Substitutions in a minibinder against an archaeal PUA-like domain

The binder covered a surface where exposed hydrophobic side chains lay among glutamates and arginines, spread over helices, strands and loops. This surface belonged to the rRNA small subunit methyltransferase F RNA-binding PUA-like domain-containing protein of Candidatus Korarchaeum cryptofilum. All structures and binding effects were computed, not measured.

Target sequence: MKEFLEWVKDWFGSEISGVELFPSGKDKIRACSPEAKVEISNVFLRGVYVAKRAPYGFIISIEGSFIIGRSAKRHLVDLSESDFRRWMRGDYIELKLPEKGVYIVRYGEVFAGSGYYDGRVLRNLIPKVRTLEREG

Starting binder, 90 residues: DDIKLLKEVLKLLKSGEADKITPKMVEEVAKIAEKARKELKEEDEDDPEFFRQAAKISGIATELLIWILLGPPLYPGPRPVWEEILRELQ

Predicted starting complex, target first:
């Protein structure tokens, strides 16, 4: 947990407070409230999924991007409507960013997970939903 | 219907009445967020207002869900004015 919190602070300039972070399974990080305020549905009893470990840092979930992105001072990219449409379809975005690495994506007041910038494109790290083929 | 529920949840959270939010309401807010995100993935360049509405609903529903589960968000500056955004979506 200390590694993730230090990475968030160093890389985004963001601080996460008021929540407990814990490892979940092999490579995931989840958050919960240290002060349980409402008994929540079974789906949310395991905590809110925030991040997944990767070789280049962490992949930030959609919920994680709201939590981290609110106070992010660096590595937050605001997309145009046109680029955000591409992003939500799972596509990469061509743009110029100052550094290689993980960026949180924002469109207006909406955060939409993270991408990896390789120096030319921002690759979409949101898992794509597999399209089921119809028989017909 | 979805807007009405989001308004009710927001009202309860702002008034400090989070204990009145039921597990069913939480599940419905989560479904609204998921539905809005699915709508954003659909390409409809002939109706940009639909896309913008789905984005706002997605953001509001996700924010409220995080507030319910993790407590009031801590912002370094002004927080979003979700009441105004919800009013405009009527």
């Amino acid at each position: 947990m200390k590694e993730f919190l230090e990475w968030v602070k160093d890389w985004f300039g963001s601080e996460i407070s008021g929540v407990e972070l814990f490892p979940s399974g092999k490579d995931k990080i989840r958050a919960c409230s240290p002060e349980a305020k409402v008994e929540i549905s079974n789906v949310f009893l395991r905590g809110v999924y925030v991040a997944k470990r990767a070789p280049y840092g962490f992949i930030i979930s959609i919920e994680g991007s709201f939590i981290i992105g609110r106070s992010a001072k660096r590595h937050l990219v605001d997309l145009s409507e046109s680029d955000f449409r591409r992003w939500m379809r799972g596509d990469y975005i061509e743009l110029k960013l100052p550094e290689k690495g993980v960026y949180i994506v924002r469109y207006g007041e909406v955060f939409a997970g993270s991408g990896y910038y390789d120096g030319r494109v921002l690759r979409n790290l949101i898992p794509k939903v597999r399209t089921l083929e119809r028989e017909g | 219907d979805d807007i009405k529920l989001l308004k009710e949840v927001l009202k309860l959270l702002k008034s400090g009445e989070a204990d009145k939010i039921t597990p069913k309401m939480v599940e419905e807010v989560a479904k609204i967020a998921e539905k809005a995100r699915k709508e954003l993935k659909e390409e409809d360049e002939d109706d940009p207002e639909f896309f913008r509405q789905a984005a706002k609903i997605s953001g509001i529903a996700t924010e409220l869900l995080i507030w319910i589960l993790l407590g009031p968000p801590l912002y370094p500056g002004p927080r979003p004015v979700w009441e105004e955004i919800l009013r405009e979506l009527q």

Each mutant was made from the current lead, initially the starting binder, and compared with it. Substituted residues are the binder's, and their contact partners are the target's.

F51A+L69I+L74Q changed Phe51 in helix 3, which lay against target Glu81, Phe84 and Arg85; Leu69 in the same helix, against Phe44 and Val48; and loop residue Leu74, against Ser17. Predicted affinity fell sharply. No reliable binding pose emerged, perhaps because two separate hydrophobic contacts were disturbed at once.

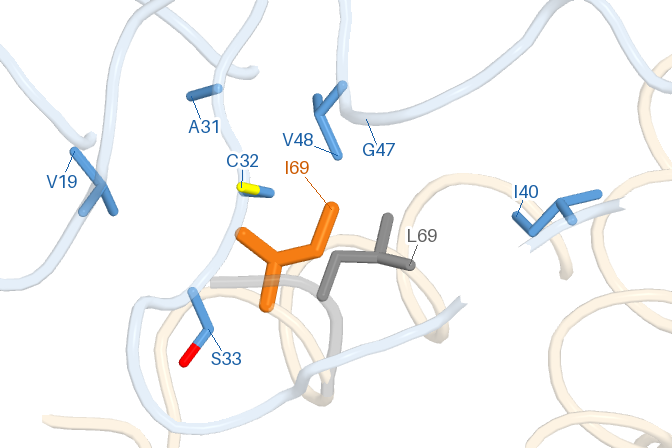
L69I near target Ile40 and Val48, with the old side chain gray, the new one orange and target residues blue. Dashes in these pictures mark polar contacts in a single prediction; only those that persist from model to model count as bonds in the text.

V26Y+F51I+I85K replaced Val26 in helix 2, which touched target Ile40 and Phe44, along with Phe51 beside Phe84 and Ile85 in helix 4, which grazed Glu109. The mutant was far inferior by the score and could not be placed with confidence. Crowding at position 26 or loss of the ring at 51 might explain this.

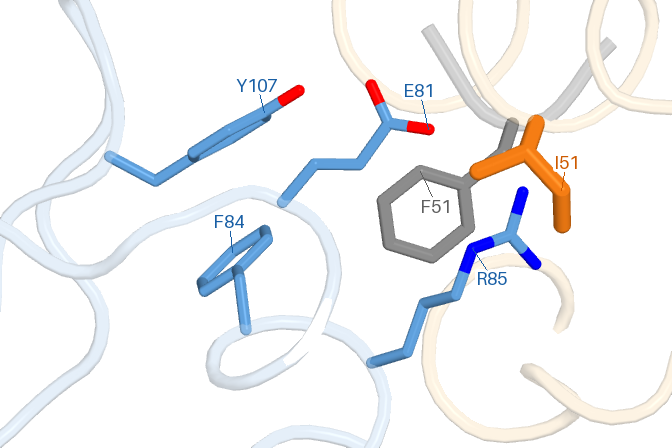
F51I laid onto the earlier pose, with target Glu81, Phe84, Arg85 and Tyr107.

K38R+L74G altered Lys38 in helix 2, which had no stable partner, and Leu74, which rested on target Ser17. Predicted affinity rose, and this became the current lead. Arg38 reached Leu132, Gly74 only brushed Ser17 and Gly18, and binder Phe51 gained Tyr107. Either the added packing or a more flexible loop may have helped.

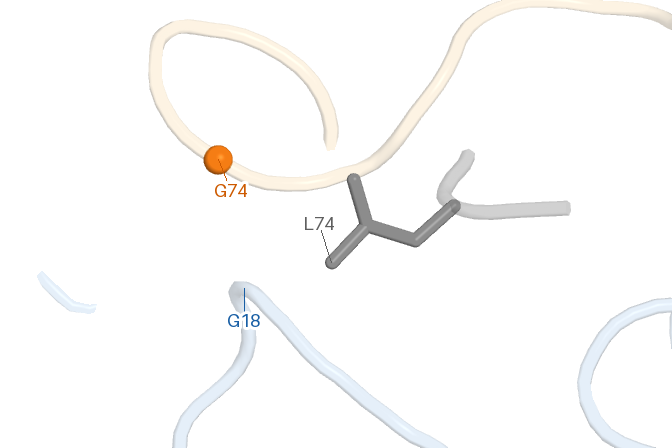
L74G near target Gly18, with the old binder laid onto the new pose.

In L69I+P78E, the original leucine contacted target Phe44 and Val48, while the loop proline skimmed Arg70. The pair was inferior by the score. Glu78 remained marginal, and Ile69 kept Val48 but lost Phe44. Isoleucine branches closer to the backbone and may have fitted this patch less well.

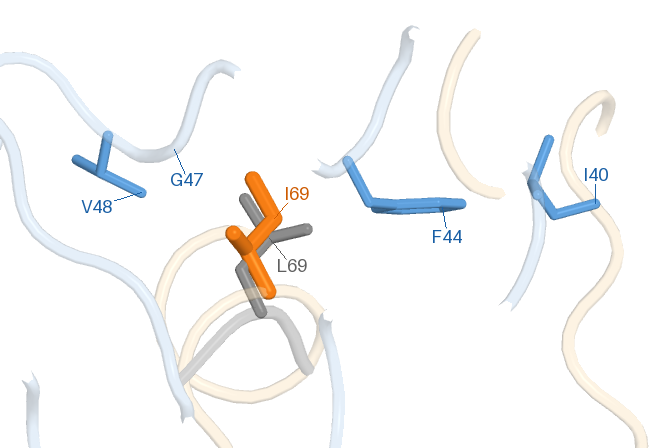
L69I with target Ile40, Phe44 and Val48.

E45D+E63A+L69I combined the same Leu69 substitution with changes to loop residue Glu45, which lacked a steady contact, and binder Glu63 in helix 3, which touched target Phe66 and formed a salt bridge with Arg70. Predicted affinity fell steeply. Asp45 grazed Arg85, Ile69 held both Phe44 and Val48, and Ala63 retained only Phe66. Removing a polar group beside Arg70 possibly contributed.

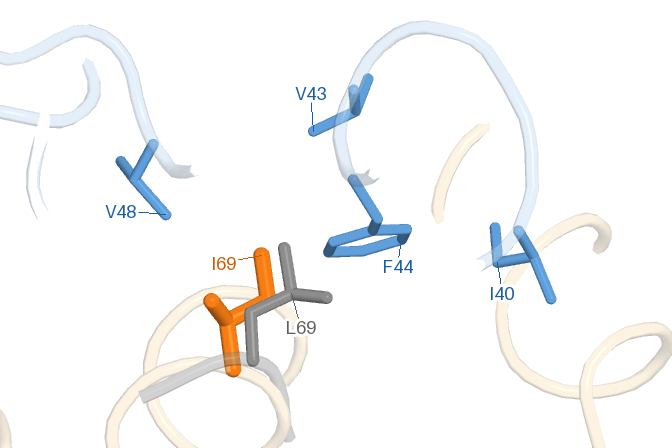
L69I with target Val43, Phe44 and Val48.

I66K+L69D changed two neighbours on helix 3: Ile66, seated against target Glu63, Phe66 and Ile67, and Leu69, against Phe44 and Val48. By the score it was greatly inferior. No dependable pose was found, probably because burying charges on this largely nonpolar patch was costly.

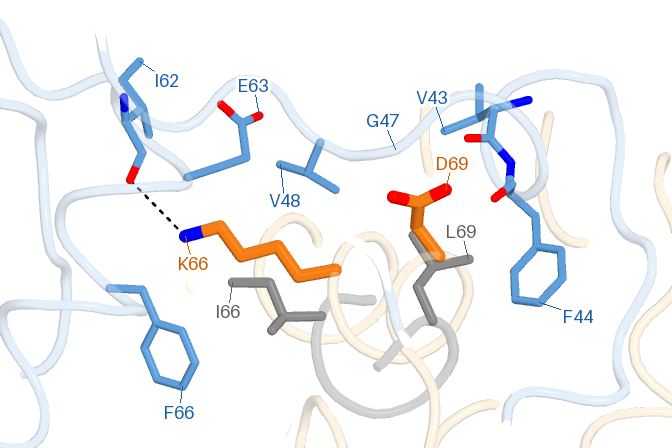
I66K+L69D with target Phe44, Val48, Glu63 and Phe66.

D44W+E45Y+Y75N involved three loop residues. Asp44 lightly touched target Arg85, Glu45 had no regular partner, and Tyr75 lay on Val19 and Ile67. A large fall in predicted affinity followed. Neither new aromatic found a lasting contact, Asn75 made only glancing ones, and binder Pro76 and Gly77 lost Arg70. The tyrosine ring may have held its loop against the target.

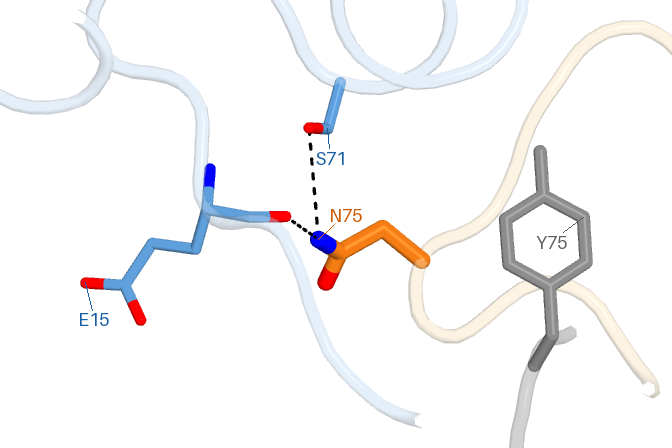
Y75N near target Glu15 and Ser71, with the old binder laid onto the new pose.

E43V+P48S+P73K replaced residues with only faint contacts: loop Glu43 with target Arg85, Pro48 in helix 3 with Glu81 and Arg85, and loop Pro73 with Glu35. Superior by the score, it became the current lead. Ser48 hydrogen-bonded to Glu81 and binder Tyr75 to Arg70, while Val43 and Lys73 stayed peripheral. The new hydrogen bonds plausibly helped, although no substitution was tested alone.

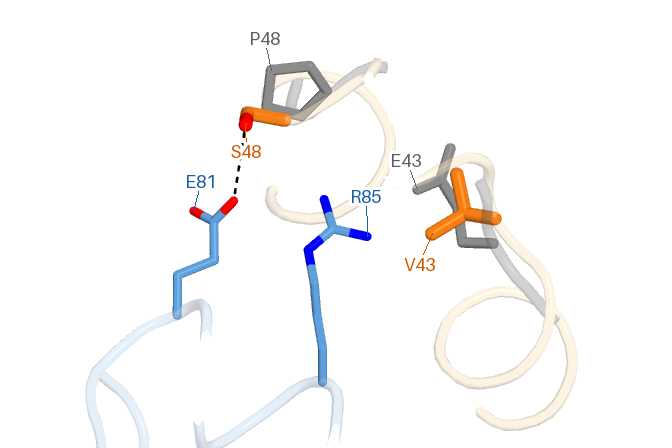
E43V+P48S with target Glu81 and Arg85.

R37P+L70R changed Arg37 in helix 2, which leaned on target Ile62 and Met88, and Leu70 in helix 3, nestled among Val19, Ala31, Cys32, Val48 and Ile67. Predicted affinity fell heavily, and the pose became uncertain. Proline could have disrupted the helix, and arginine was probably ill suited to the hydrophobic pocket.

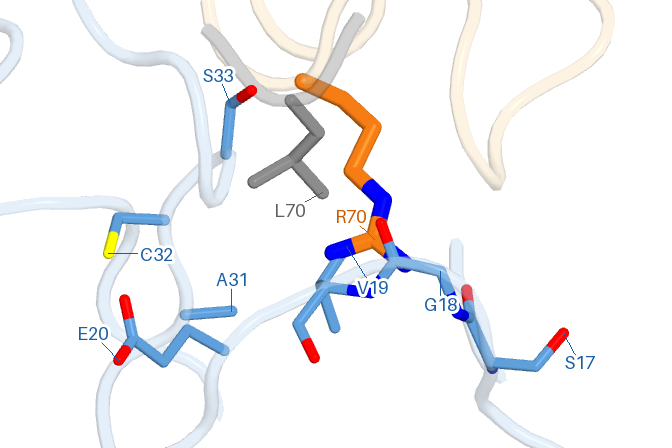
L70R laid onto the earlier pose, with target Val19, Ala31 and Cys32.

I66W+L69I exchanged Ile66, in contact with target Glu63, Phe66 and Ile67, and Leu69, in contact with Phe44 and Val48. The result was far inferior by the score. Trp66 traded Ile67 for Val48 and hydrogen-bonded to the backbone of target Glu63, but Ile69 scarcely reached the surface and binder Leu70 lost Val48. The bulky ring may have displaced its neighbours.

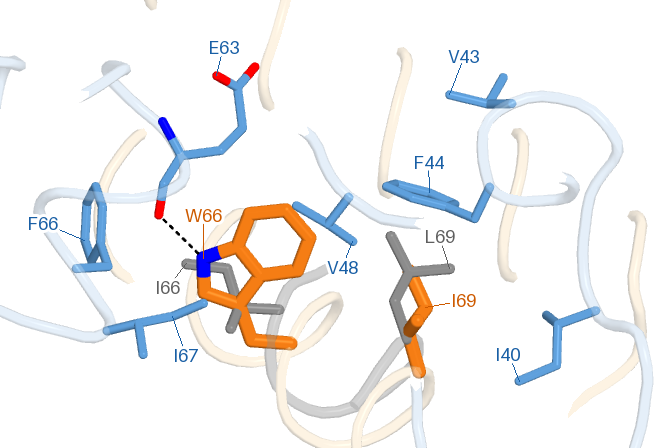
I66W+L69I with target Phe44, Val48, Glu63, Phe66 and Ile67.

E45D+I66L altered Glu45, then at the edge of target Arg85 and Arg89, and Ile66, still against target Glu63, Phe66 and Ile67. Predicted affinity rose, and both substitutions entered the current lead. Asp45 formed a salt bridge with Arg89, while Leu66 kept the old partners and added Val48. Better charge pairing, a better aliphatic fit or both could account for the gain.

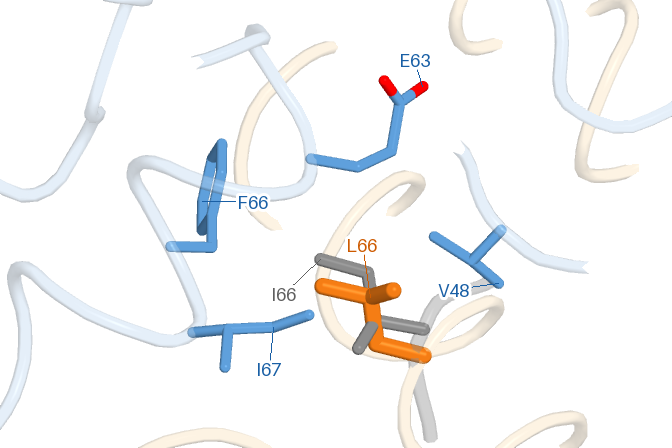
I66L with target Val48, Glu63, Phe66 and Ile67.

R52L+K56R lay in helix 3, where Arg52 formed a salt bridge with target Glu81 and Lys56 had no consistent partner. Predicted affinity was essentially unchanged, and the current lead stayed. Leu52 just reached Tyr107, and Arg56 grazed Val110, suggesting that the salt bridge was dispensable.

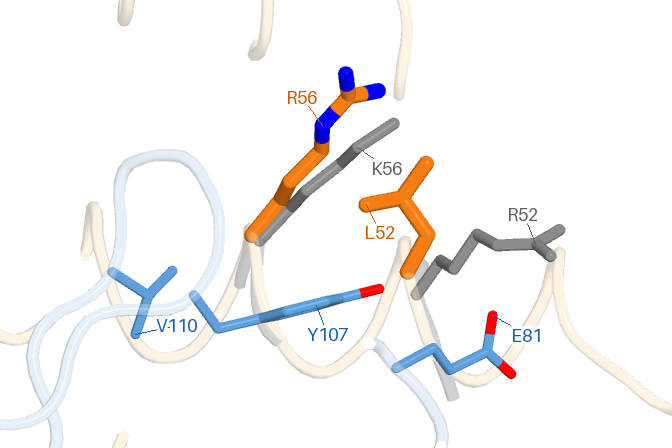
R52L+K56R with target Glu81, Tyr107 and Val110.

E34R+V43L+E63Q replaced Glu34 in helix 2, which brushed target Arg130; Val43, whose backbone hydrogen-bonded to Arg89; and binder Glu63, which met Phe66 and Arg70. The mutant was about level by the score and was not kept. Arg34 contacted Leu132, Leu43 grazed Arg85, and Gln63 retained Phe66 without the salt bridge. Gains and losses may have cancelled.

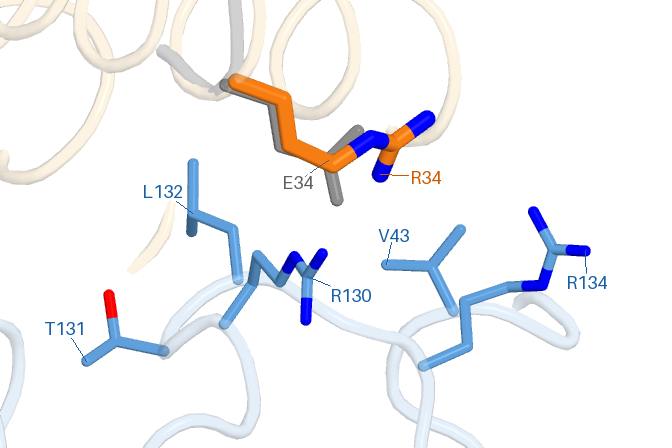
E34R with target Arg130, Leu132 and Arg134.

L66K+K73R changed Leu66, surrounded by target Val48, Glu63, Phe66 and Ile67, and Lys73, by then in a salt bridge with Glu35. Predicted affinity fell a long way, with no trustworthy pose. Since arginine preserved the charge at 73, lysine in the hydrophobic patch was the likelier cause.

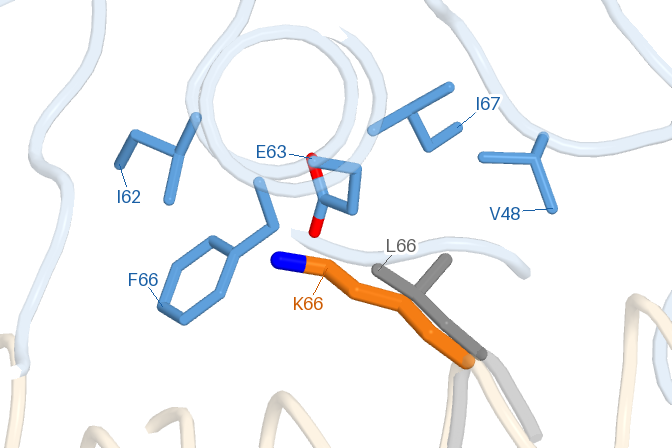
L66K laid onto the earlier pose, with target Val48, Glu63, Phe66 and Ile67.

P23N+L40W affected helix 2, where Pro23 rested on target Glu39 and Leu40 on Met88. It proved inferior by the score. Asn23 only skimmed Glu39 and Ile40, whereas Trp40 spread over Phe84, Met88 and Val110. Looser packing at 23 may have mattered, but the contacts gave no clear explanation.

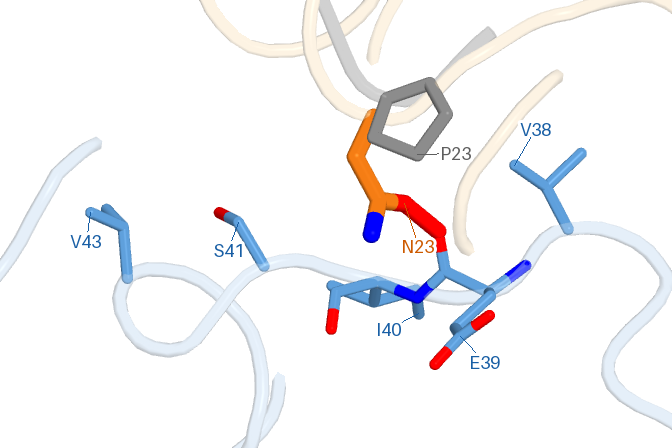
P23N with target Glu39, Ile40 and Ser41.

A18D+G74P changed two loop residues, Ala18 lightly touching target Lys37 and Gly74 lightly touching Ser17, Gly18 and Val19. There was a steep fall in predicted affinity. Both new residues remained marginal, but binder Lys73 lost its salt bridge, Pro76 its Arg70 contact and Arg79 its hydrogen bond to Glu109. Proline may have restricted a loop shape that glycine allowed.

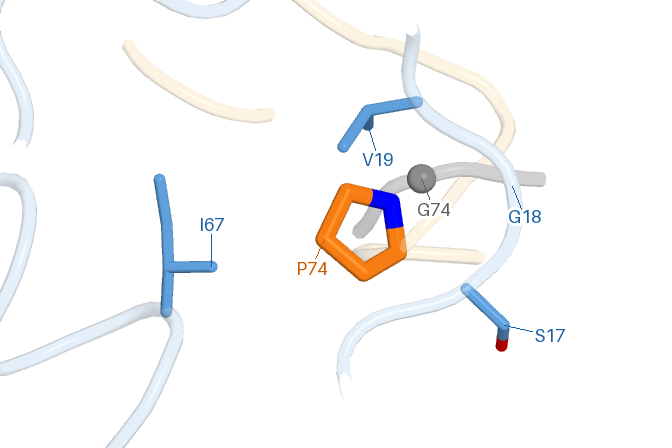
G74P with target Ser17, Gly18 and Val19.

R37M+R79H replaced Arg37, which lay on target Ile62, and loop residue Arg79, which held Glu109 through packing, a salt bridge and a hydrogen bond to its backbone. Predicted affinity fell. Met37 settled against Met88, and His79 had no stable contact, probably being too short and too weakly charged to replace arginine.

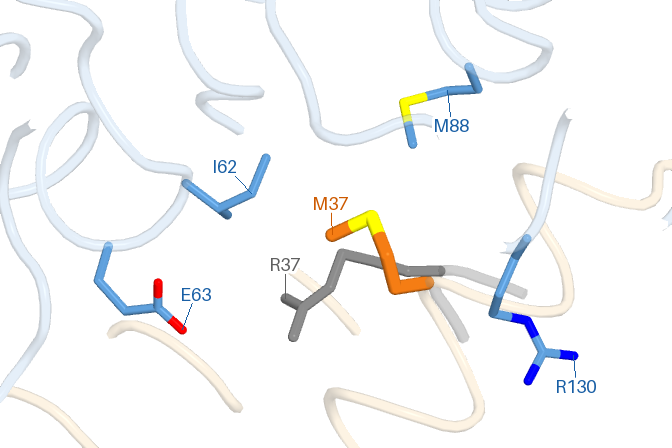
R37M with target Ile62, Glu63, Met88 and Arg130.

E34M+K41P+E63M altered Glu34, near target Arg130; Lys41 in helix 2, against Met88; and binder Glu63, against Phe66 and Arg70. It was inferior by a wide margin in score, and its placement was unreliable. Helix distortion by proline and loss of a polar partner for Arg70 were both possible causes.

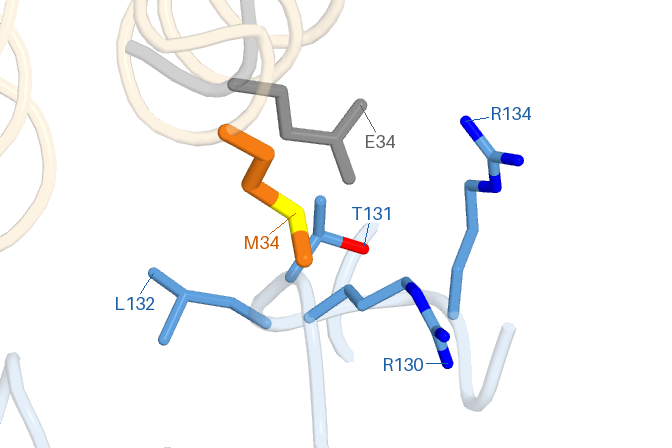
E34M laid onto the earlier pose, with target Arg130, Leu132 and Arg134.

V43G+Y75V changed Val43, with its backbone hydrogen bond to target Arg89, and Tyr75, which lay across Phe66, Ile67 and Arg70 and hydrogen-bonded to that arginine. Predicted affinity fell sharply. Gly43 merely grazed Arg85, as Val75 did Arg70, and binder Leu66 lost Ile67. A small side chain again seemed unable to replace the tyrosine, although glycine may also have loosened its own loop.

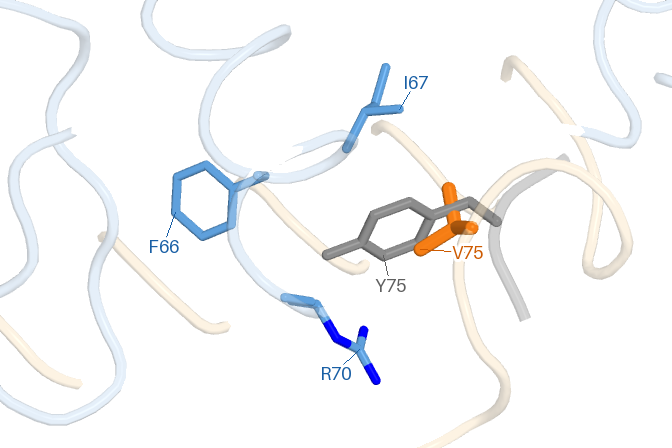
Y75V with target Phe66, Ile67 and Arg70.

The best design overall carried K38R+E43V+E45D+P48S+I66L+P73K+L74G. It was far superior to the start by the score, and its interface was predicted with confidence.

Final sequence: DDIKLLKEVLKLLKSGEADKITPKMVEEVAKIAEKARRELKEVDDDDSEFFRQAAKISGIATELLLWILLGPKGYPGPRPVWEEILRELQ

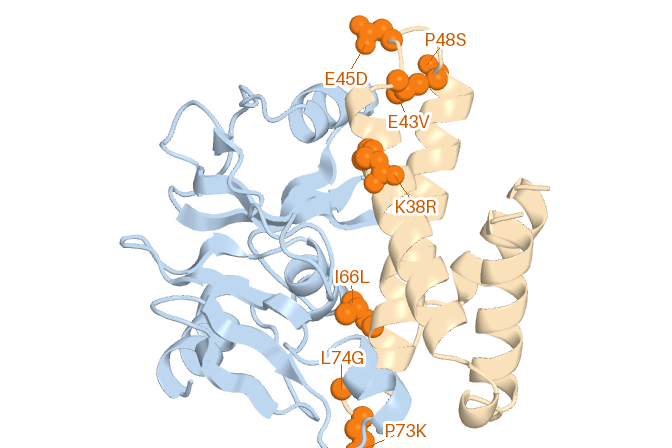
The final complex, with the target pale blue, the binder pale orange and side chains that differ from the start as orange spheres.

The predictions favored a hydrophobic center on helix 3, with leucines at binder positions 66, 69 and 70 covering target Val19, Phe44, Val48, Phe66 and Ile67. They also favored keeping two binder aromatics, Phe51 against Phe84 and Tyr107, and Tyr75 against Ile67 and Arg70, with glycine beside it at 74. Around this center, the preferred design paired binder Asp45 with Arg89, Ser48 with Glu81, Lys73 with Glu35 and Arg79 with Glu109, and kept a polar residue at 63. The salt bridges from binder positions 52 and 63 appeared replaceable.

The predictions disfavored mutants with charges at 66, 69 or 70, tryptophan at 66, isoleucine at 69, smaller side chains at 51 or 75, or proline at 37, 41 or 74. Because every mutant combined substitutions, these preferences at individual positions remained inferences.